Side-chain swaps at an antibody interface with a Bacillaceae group-specific protein

A tryptophan at the very end of the target chain was the most distinctive residue of this site on the group-specific protein from Bacillaceae. The rest consisted of strands and neighbouring loops, and the binder was an antibody Fv. Nothing was tested in the laboratory; all structures and effects on binding were computed.

Target sequence: MTQRYFLAAKKRLPIGIFGRKETKRVERDKAFLGSELDFAAIVVREIKKTEIPSHLRNPFCVSITPEGGQFKNGCETNLKCLQLLFNYIQDMKDELFTLEFYTAWYGEENNPVSNYSELNFKDLVSPLQLILADREYVLLTKKDW

Starting design: VH: QVQLQESGPGLVKPSETLSLTCTVSGFPVSKSSWHWVRQAPGKGLEWLGVIGPDGKTSYNTPFTSRLTISVDTSKNQFSLKLSSVTAADTAVYYCARHKDSALAHWGQGTLVTVSS VL: EIVLTQSPDFQSVTPKEKVTITCRASQSVEMFLHWYQQKPDQSPKLLIKHGNFLESGIPSRFSGSGSGTDFTLTINSLEAEDAATYYCQQSNELPLTFGQGTKLEIK

Co-folded model of the target and the binder:
């Protein structure tokens, strides 16, 4: 079972691979400890309109895949992936009034949301706040009232 | 669980100041935004204003010169003062808690009648 | 300010039937539209937030849909206790505004 993560906004979201540091030299039968942490990344791709979860109502939707880690507390690779997601969102907060953030298991994307909350961008101060439960939906917003 | 309760005089004379207090239990008043809404008898709901956790207020346009919303953190209360009232201000007054951009918790409402 | 227009103003409905109430905004409110139920002599009760998210403790026969300017509240198999006045309310911008209300009665 694969857990999927989505962001949706009124403006196009940057796509690509973020945070990966490629190790050019790899000795046979050896692995550098840093190469696992170097490969950990987030991969952001646009998704087809027919694949956008029905709960997401903004027009520009991307999937976000943690590679080499998970969006969970724990080991260094997970924390790197959370930090990369946090930086990705924080780099866009001045351009966005709202950002929809949602997770679901593959095949369950359109099942009822299990938890809904709203979070002001100014209150997003830790990568750990981006750990979502199954089918949790968070609306990030710049509302100042 | 969060509970809100309005209190204040049920009768106010014209030209005087309507003053209501909302007592909040189960949540710190300093950690949310709080609204006042009213409903004239047989009429719809009318938003009056909001006060945020930083003390910043915003009032509906017809009330900007007459309405004051304030917070007393020591009593976990927020209040409404509406000056220069007329019969048109007769209504049930509700306090409400802001959560996820909606008015999630409401008081029971208190009728205030403006009459000589 | 954003005007919300509900339809119908009043409806008398047979139990177990499906009821649809609409709310149209004078300009886009995006997803910031909420539905409330008010029974006689009671305060309003939040039913649905952000167009389609059912509030905790609300029966699953209630559902909402829409975004932008056109929103719908649906009651799938009306029950006697659903007799009430229903309001939509936008929170996209201040001042907050409510629809004029839809009064629902049981035949």
């Amino acid at each position: 079972m694969t857990q999927r993560y989505f962001l949706a906004a009124k403006k196009r979201l940057p796509i690509g691979i973020f945070g990966r540091k490629e190790t050019k030299r790899v000795e046979r039968d050896k692995a550098f400890l840093g190469s696992e942490l170097d490969f950990a990344a987030i991969v952001v791709r646009e998704i087809k309109k027919t694949e956008i979860p029905s709960h997401l109502r903004n027009p520009f939707c991307v999937s976000i895949t943690p590679e080499g880690g998970q969006f969970k507390n724990g080991c260094e690779t997970n924390l790197k992936c959370l930090q990369l997601l946090f930086n990705y969102i924080q780099d866009m907060k001045d351009e966005l009034f709202t950002l929809e953030f949602y997770t679901a298991w593959y095949g369950e994307e359109n099942n009822p949301v299990s938890n809904y909350s709203e979070l002001n961008f100014k209150d997003l101060v830790s990568p750990l706040q981006l750990i979502l439960a199954d089918r949790e939906y968070v609306l990030l917003t710049k509302k100042d009232w | 669980q969060v509970q809100l309760q309005e209190s204040g005089p049920g009768l106010v004379k014209p030209s005087e100041t309507l003053s209501l207090t909302c007592t909040v239990s189960g949540f710190p008043v300093s950690k949310s935004s709080w609204h006042w809404v009213r409903q004239a008898p047989g009429k719809g709901l009318e938003w009056l204003g909001v006060i945020g956790p930083d003390g910043k207020t915003s009032y509906n346009t017809p009330f900007t010169s007459r309405l004051t919303i304030s917070v007393d953190t020591s009593k976990n209360q927020f209040s409404l003062k509406l000056s220069s009232v007329t019969a048109a201000d007769t209504a049930v007054y509700y306090c409400a808690r802001h959560k996820d951009s909606a008015l999630a918790h409401w008081g029971q409402g208190t009728l205030v009648t403006v009459s000589s | 300010e954003i005007v919300l227009t509900q339809s119908p103003d009043f409806q008398s409905v047979t139990p177990k039937e499906k009821v649809t109430i609409t709310c149209r905004a004078s300009q886009s409110v995006e997803m910031f539209l909420h539905w409330y139920q008010q029974k006689p002599d009671q305060s309003p009760k939040l039913l649905i937030k952000h167009g389609n998210f059912l509030e905790s403790g609300i029966p699953s026969r209630f559902s909402g849909s829409g975004s932008g300017t056109d929103f719908t509240l649906t009651i799938n198999s009306l029950e006697a206790e659903d007799a009430a006045t229903y309001y939509c309310q936008q929170s996209n911008e201040l001042p907050l505004t409510f629809g004029q209300g839809t009064k629902l009665e049981i035949k």

Numbering ran sequentially along each chain, and binder residues are marked heavy or light, while unmarked residues belong to the target. At the start, heavy H98, light L94 and light L96 surrounded the terminal W145. The third heavy loop met the strand from Y116 to E118, and the light loops reached K10, R57 and L139. Each mutant was compared with the reference, the best design up to that point.

The first swap, heavy H98E, replaced a histidine that rested against W145. The mutant formed a predicted interaction that roughly matched that of the reference, which stayed unchanged. The glutamate left W145 for a salt bridge with K143, and light F32 shifted from K143 to T141. Light S91 lost its backbone hydrogen bond to K143 and light E30 its salt bridge to K10, so gains and losses may have cancelled.

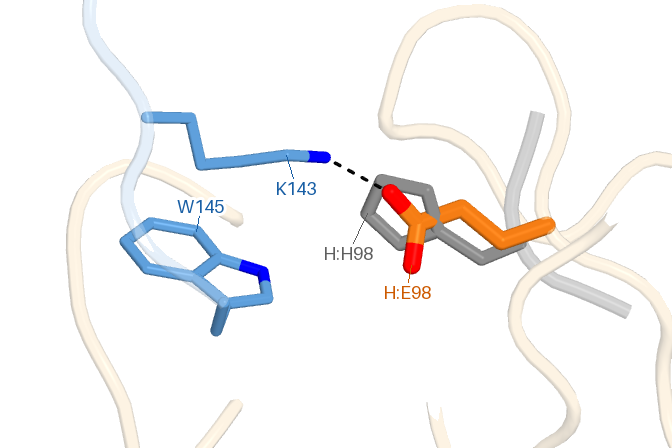
Heavy H98E beside K143 and W145, with the old side chain in gray, the new one in orange and target residues in blue. Throughout, dashed lines are the polar contacts of just the one model drawn; a bond that most other predictions lack is treated as absent in the text.

Heavy D100T altered an aspartate that lay along Y116, S117 and E118, hydrogen bonding to the backbone of E118 despite their like charges. The computed verdict was a large loss. No reliable pose emerged, but the shorter, branched threonine may have been unable to keep that bond.

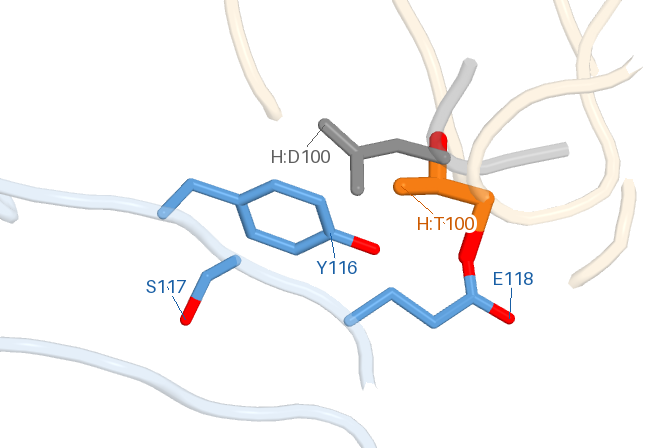
Heavy D100T with Y116, S117 and E118.

Light F32Y added a hydroxyl to a ring in the first light loop that touched T98, L139 and K143. The result was predicted to be a far looser binder than the reference. Its placement was uncertain, though a plausible inference was that this patch offered the hydroxyl too little room or no suitable partner.

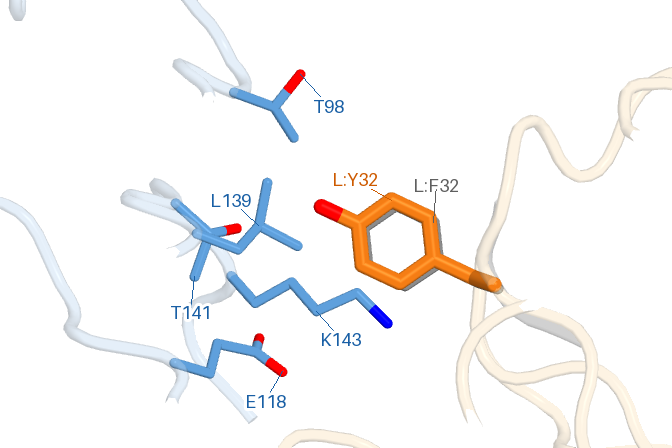
Light F32Y laid onto the earlier pose, among T98, E118, L139, T141 and K143.

Heavy D100R reversed the charge of the aspartate bonded to the E118 backbone. In the model, this swap seemed highly unfavorable to binding. No dependable pose was found. Arginine might have complemented E118, but its bulk and the loss of a hydrogen bond acceptor probably counted for more.

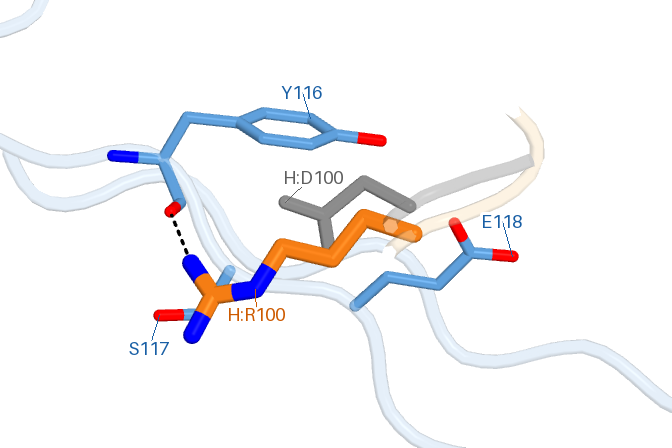
Heavy D100R with Y116, S117 and E118.

Binding was next evaluated for heavy D100I, which put a hydrocarbon side chain where the aspartate met Y116 through E118. It hurt predicted binding, though less severely than threonine or arginine, and again left the pose unresolved. All three replacements removed the carboxylate, suggesting that its backbone bond was worth more than relief from the neighbouring negative charge.

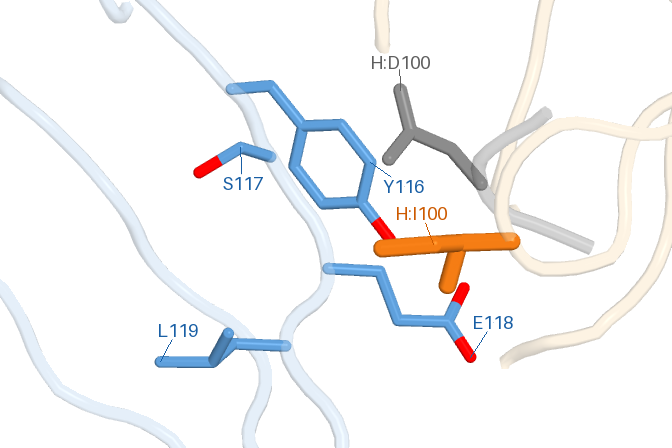
Heavy D100I laid onto the earlier pose, with Y116, S117, E118 and L119.

Heavy S101D changed the adjacent serine, which hydrogen bonded to E118 through both backbone and side chain. Carrying it, the binder formed a much weaker predicted interaction than the reference. New contacts could not be assigned, but exchanging a hydroxyl donor for an acid probably turned attraction to E118 into repulsion.

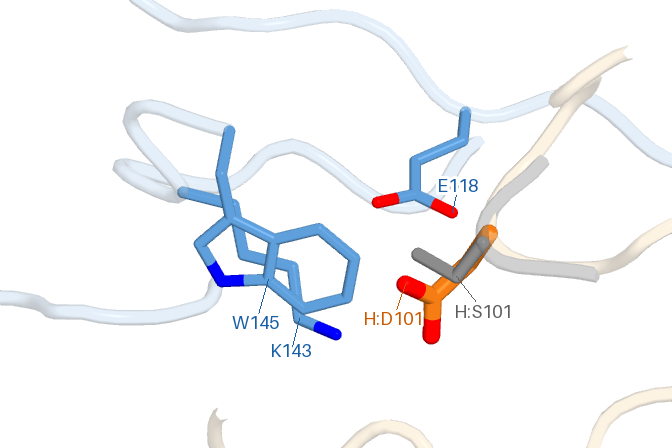
Heavy S101D laid onto the earlier pose, near E118, K143 and W145.

Light L94V shortened a leucine of the third light loop that leaned on W145. The computed verdict was neutral, and the leucine stayed. Valine still touched the tryptophan, so either aliphatic side chain appeared sufficient.

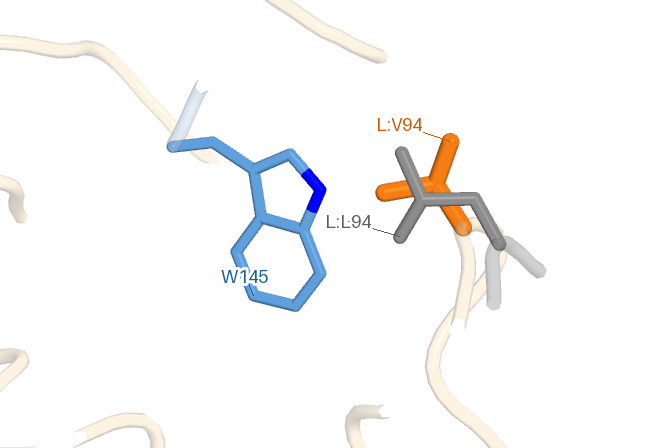
Light L94V beside W145.

Light E30D removed one methylene from a glutamate in the first light loop that lay against K10 and formed a salt bridge with it. The mutant was predicted to bind more tightly and became the reference. Aspartate kept the bridge without the packing, perhaps making the same charge pair at a smaller cost in flexibility.

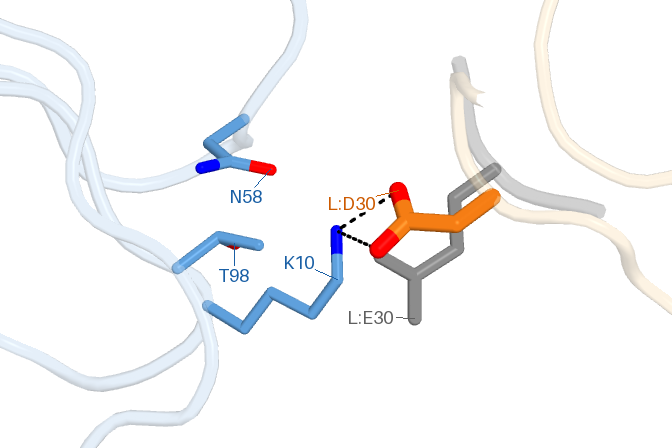
Light E30D with K10, N58 and T98.

Heavy S33K lengthened a serine in the first heavy loop that had no consistent contact with the target. The swap appeared favorable to modelled binding and was carried forward. Lysine reached the backbone of W145 and hydrogen bonded to it. Because W145 ended the modelled chain, attraction to the terminal carboxylate may also have contributed.

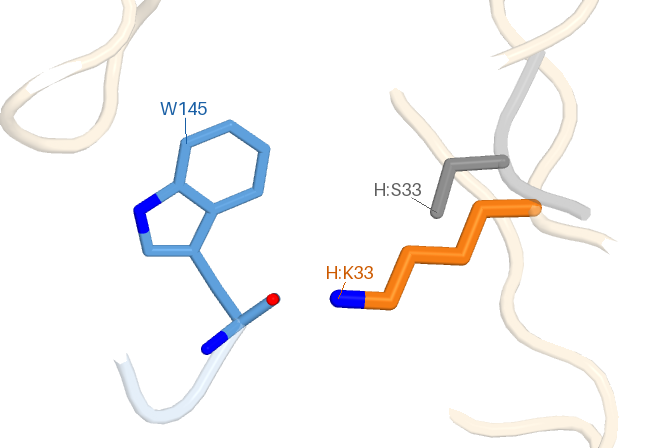
Heavy S33K beside W145.

Light H50G removed a side chain in the second light loop that, in the current reference, pressed against Y116 and hydrogen bonded to Y116 and E118. This helped predicted binding greatly, and the mutant became the reference. The position kept only its backbone bond to R57, while heavy H35 and heavy S101 gained contact with W145, and light D30 with F97. Despite its bonds, the histidine may have prevented the wider interface from settling closely.

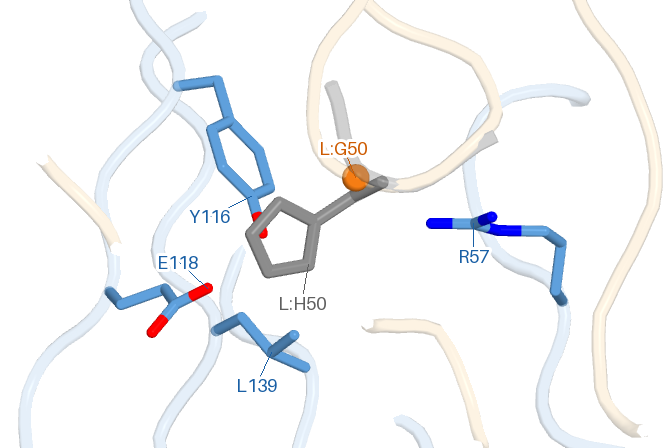
Light H50G with R57, Y116, E118 and L139.

Light N52Q extended an asparagine in the same loop that touched R57 and hydrogen bonded to it. The computed interaction was about as strong as that of the reference, and the swap was not kept. Glutamine stayed against R57 but bonded to the backbone of H55 instead, apparently an even trade.

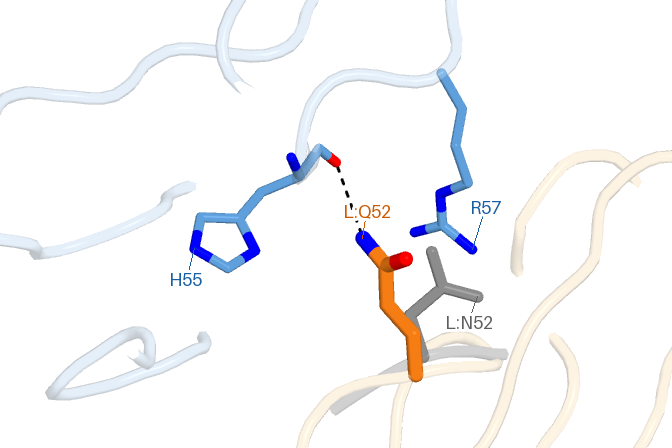
Light N52Q with H55 and R57.

Heavy A104V enlarged an alanine in the third heavy loop that made no lasting target contact. The predicted verdict was neutral, so alanine remained. Valine also failed to engage the target, which probably explained the indifference.

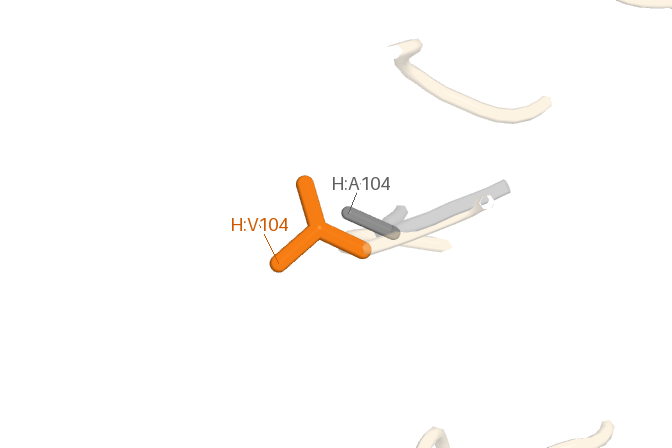
Heavy A104V, with no target residue near enough to draw.

Light N92D placed a charge in the third light loop, where asparagine only grazed F97, K143 and W145. The mutant was predicted to be a looser binder and was set aside. Aspartate still brushed K143 and W145, but heavy H35 lost contact with W145 and light D30 with F97. The charge may have been partly buried without gaining a salt bridge, although the faint local contacts explained little.

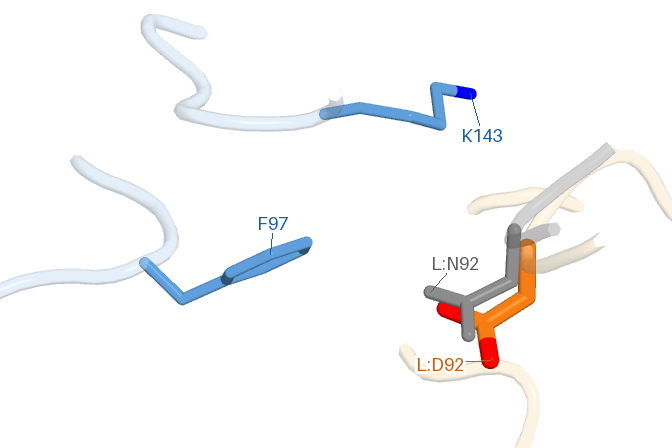
Light N92D with F97 and K143.

Light M31I introduced branching where a methionine in the first light loop stretched across R57, N58, E100 and L139. It seemed strongly unfavorable to computed binding and was not retained. Isoleucine reached only R57 and L139, while heavy H35 and heavy S101 no longer packed against W145, nor light D30 against F97. The long, flexible methionine probably fitted a space in which isoleucine disturbed the seating of both chains.

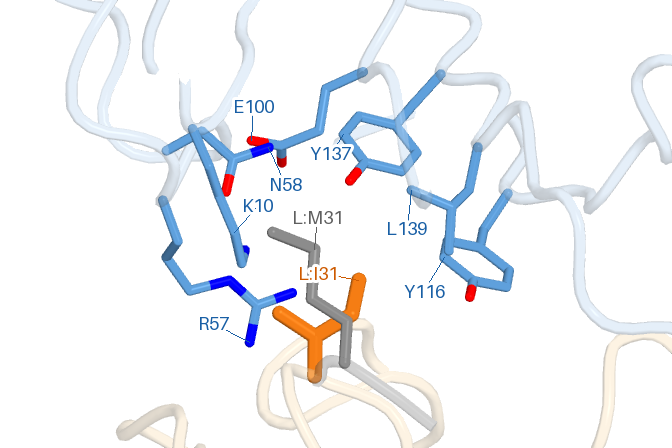
Light M31I among K10, R57, N58, E100, Y116, Y137 and L139.

The best design overall combined light E30D, heavy S33K and light H50G. It ranked far above the start in predicted binding, and its interface was modelled with confidence.

Final design: VH: QVQLQESGPGLVKPSETLSLTCTVSGFPVSKSKWHWVRQAPGKGLEWLGVIGPDGKTSYNTPFTSRLTISVDTSKNQFSLKLSSVTAADTAVYYCARHKDSALAHWGQGTLVTVSS VL: EIVLTQSPDFQSVTPKEKVTITCRASQSVDMFLHWYQQKPDQSPKLLIKGGNFLESGIPSRFSGSGSGTDFTLTINSLEAEDAATYYCQQSNELPLTFGQGTKLEIK

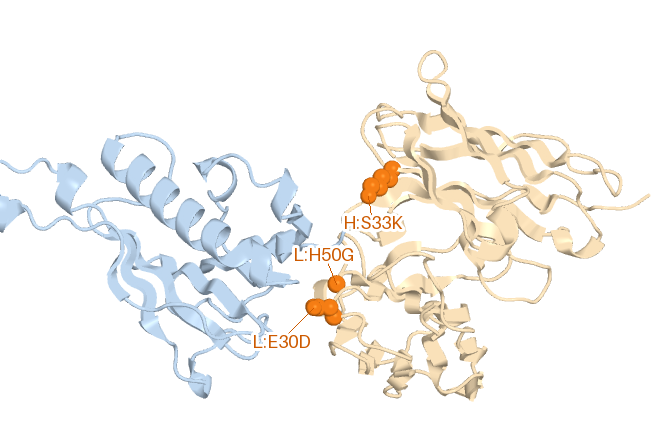
The whole final complex, with the target in pale blue, the binder in pale orange and side chains that differ from the start as orange spheres.

The predictions favored a binder that enclosed W145 with heavy H35, heavy H98 and aliphatic residues at light 94 and 96, while a lysine at heavy 33 reached its backbone. At E118 they favored aspartate at heavy 100 and serine at heavy 101. On the light chain they preferred a short acid at 30 facing K10, methionine at 31 and phenylalanine at 32 over L139, and glycine at 50, whose backbone held R57. Heavy 98, heavy 104, light 52 and light 94 tolerated the swaps tried. The changes to avoid, according to the models, were removal of the heavy 100 carboxylate, new acids at heavy 101 or light 92, branching at light 31, a hydroxyl on the light 32 ring and a bulky histidine at light 50.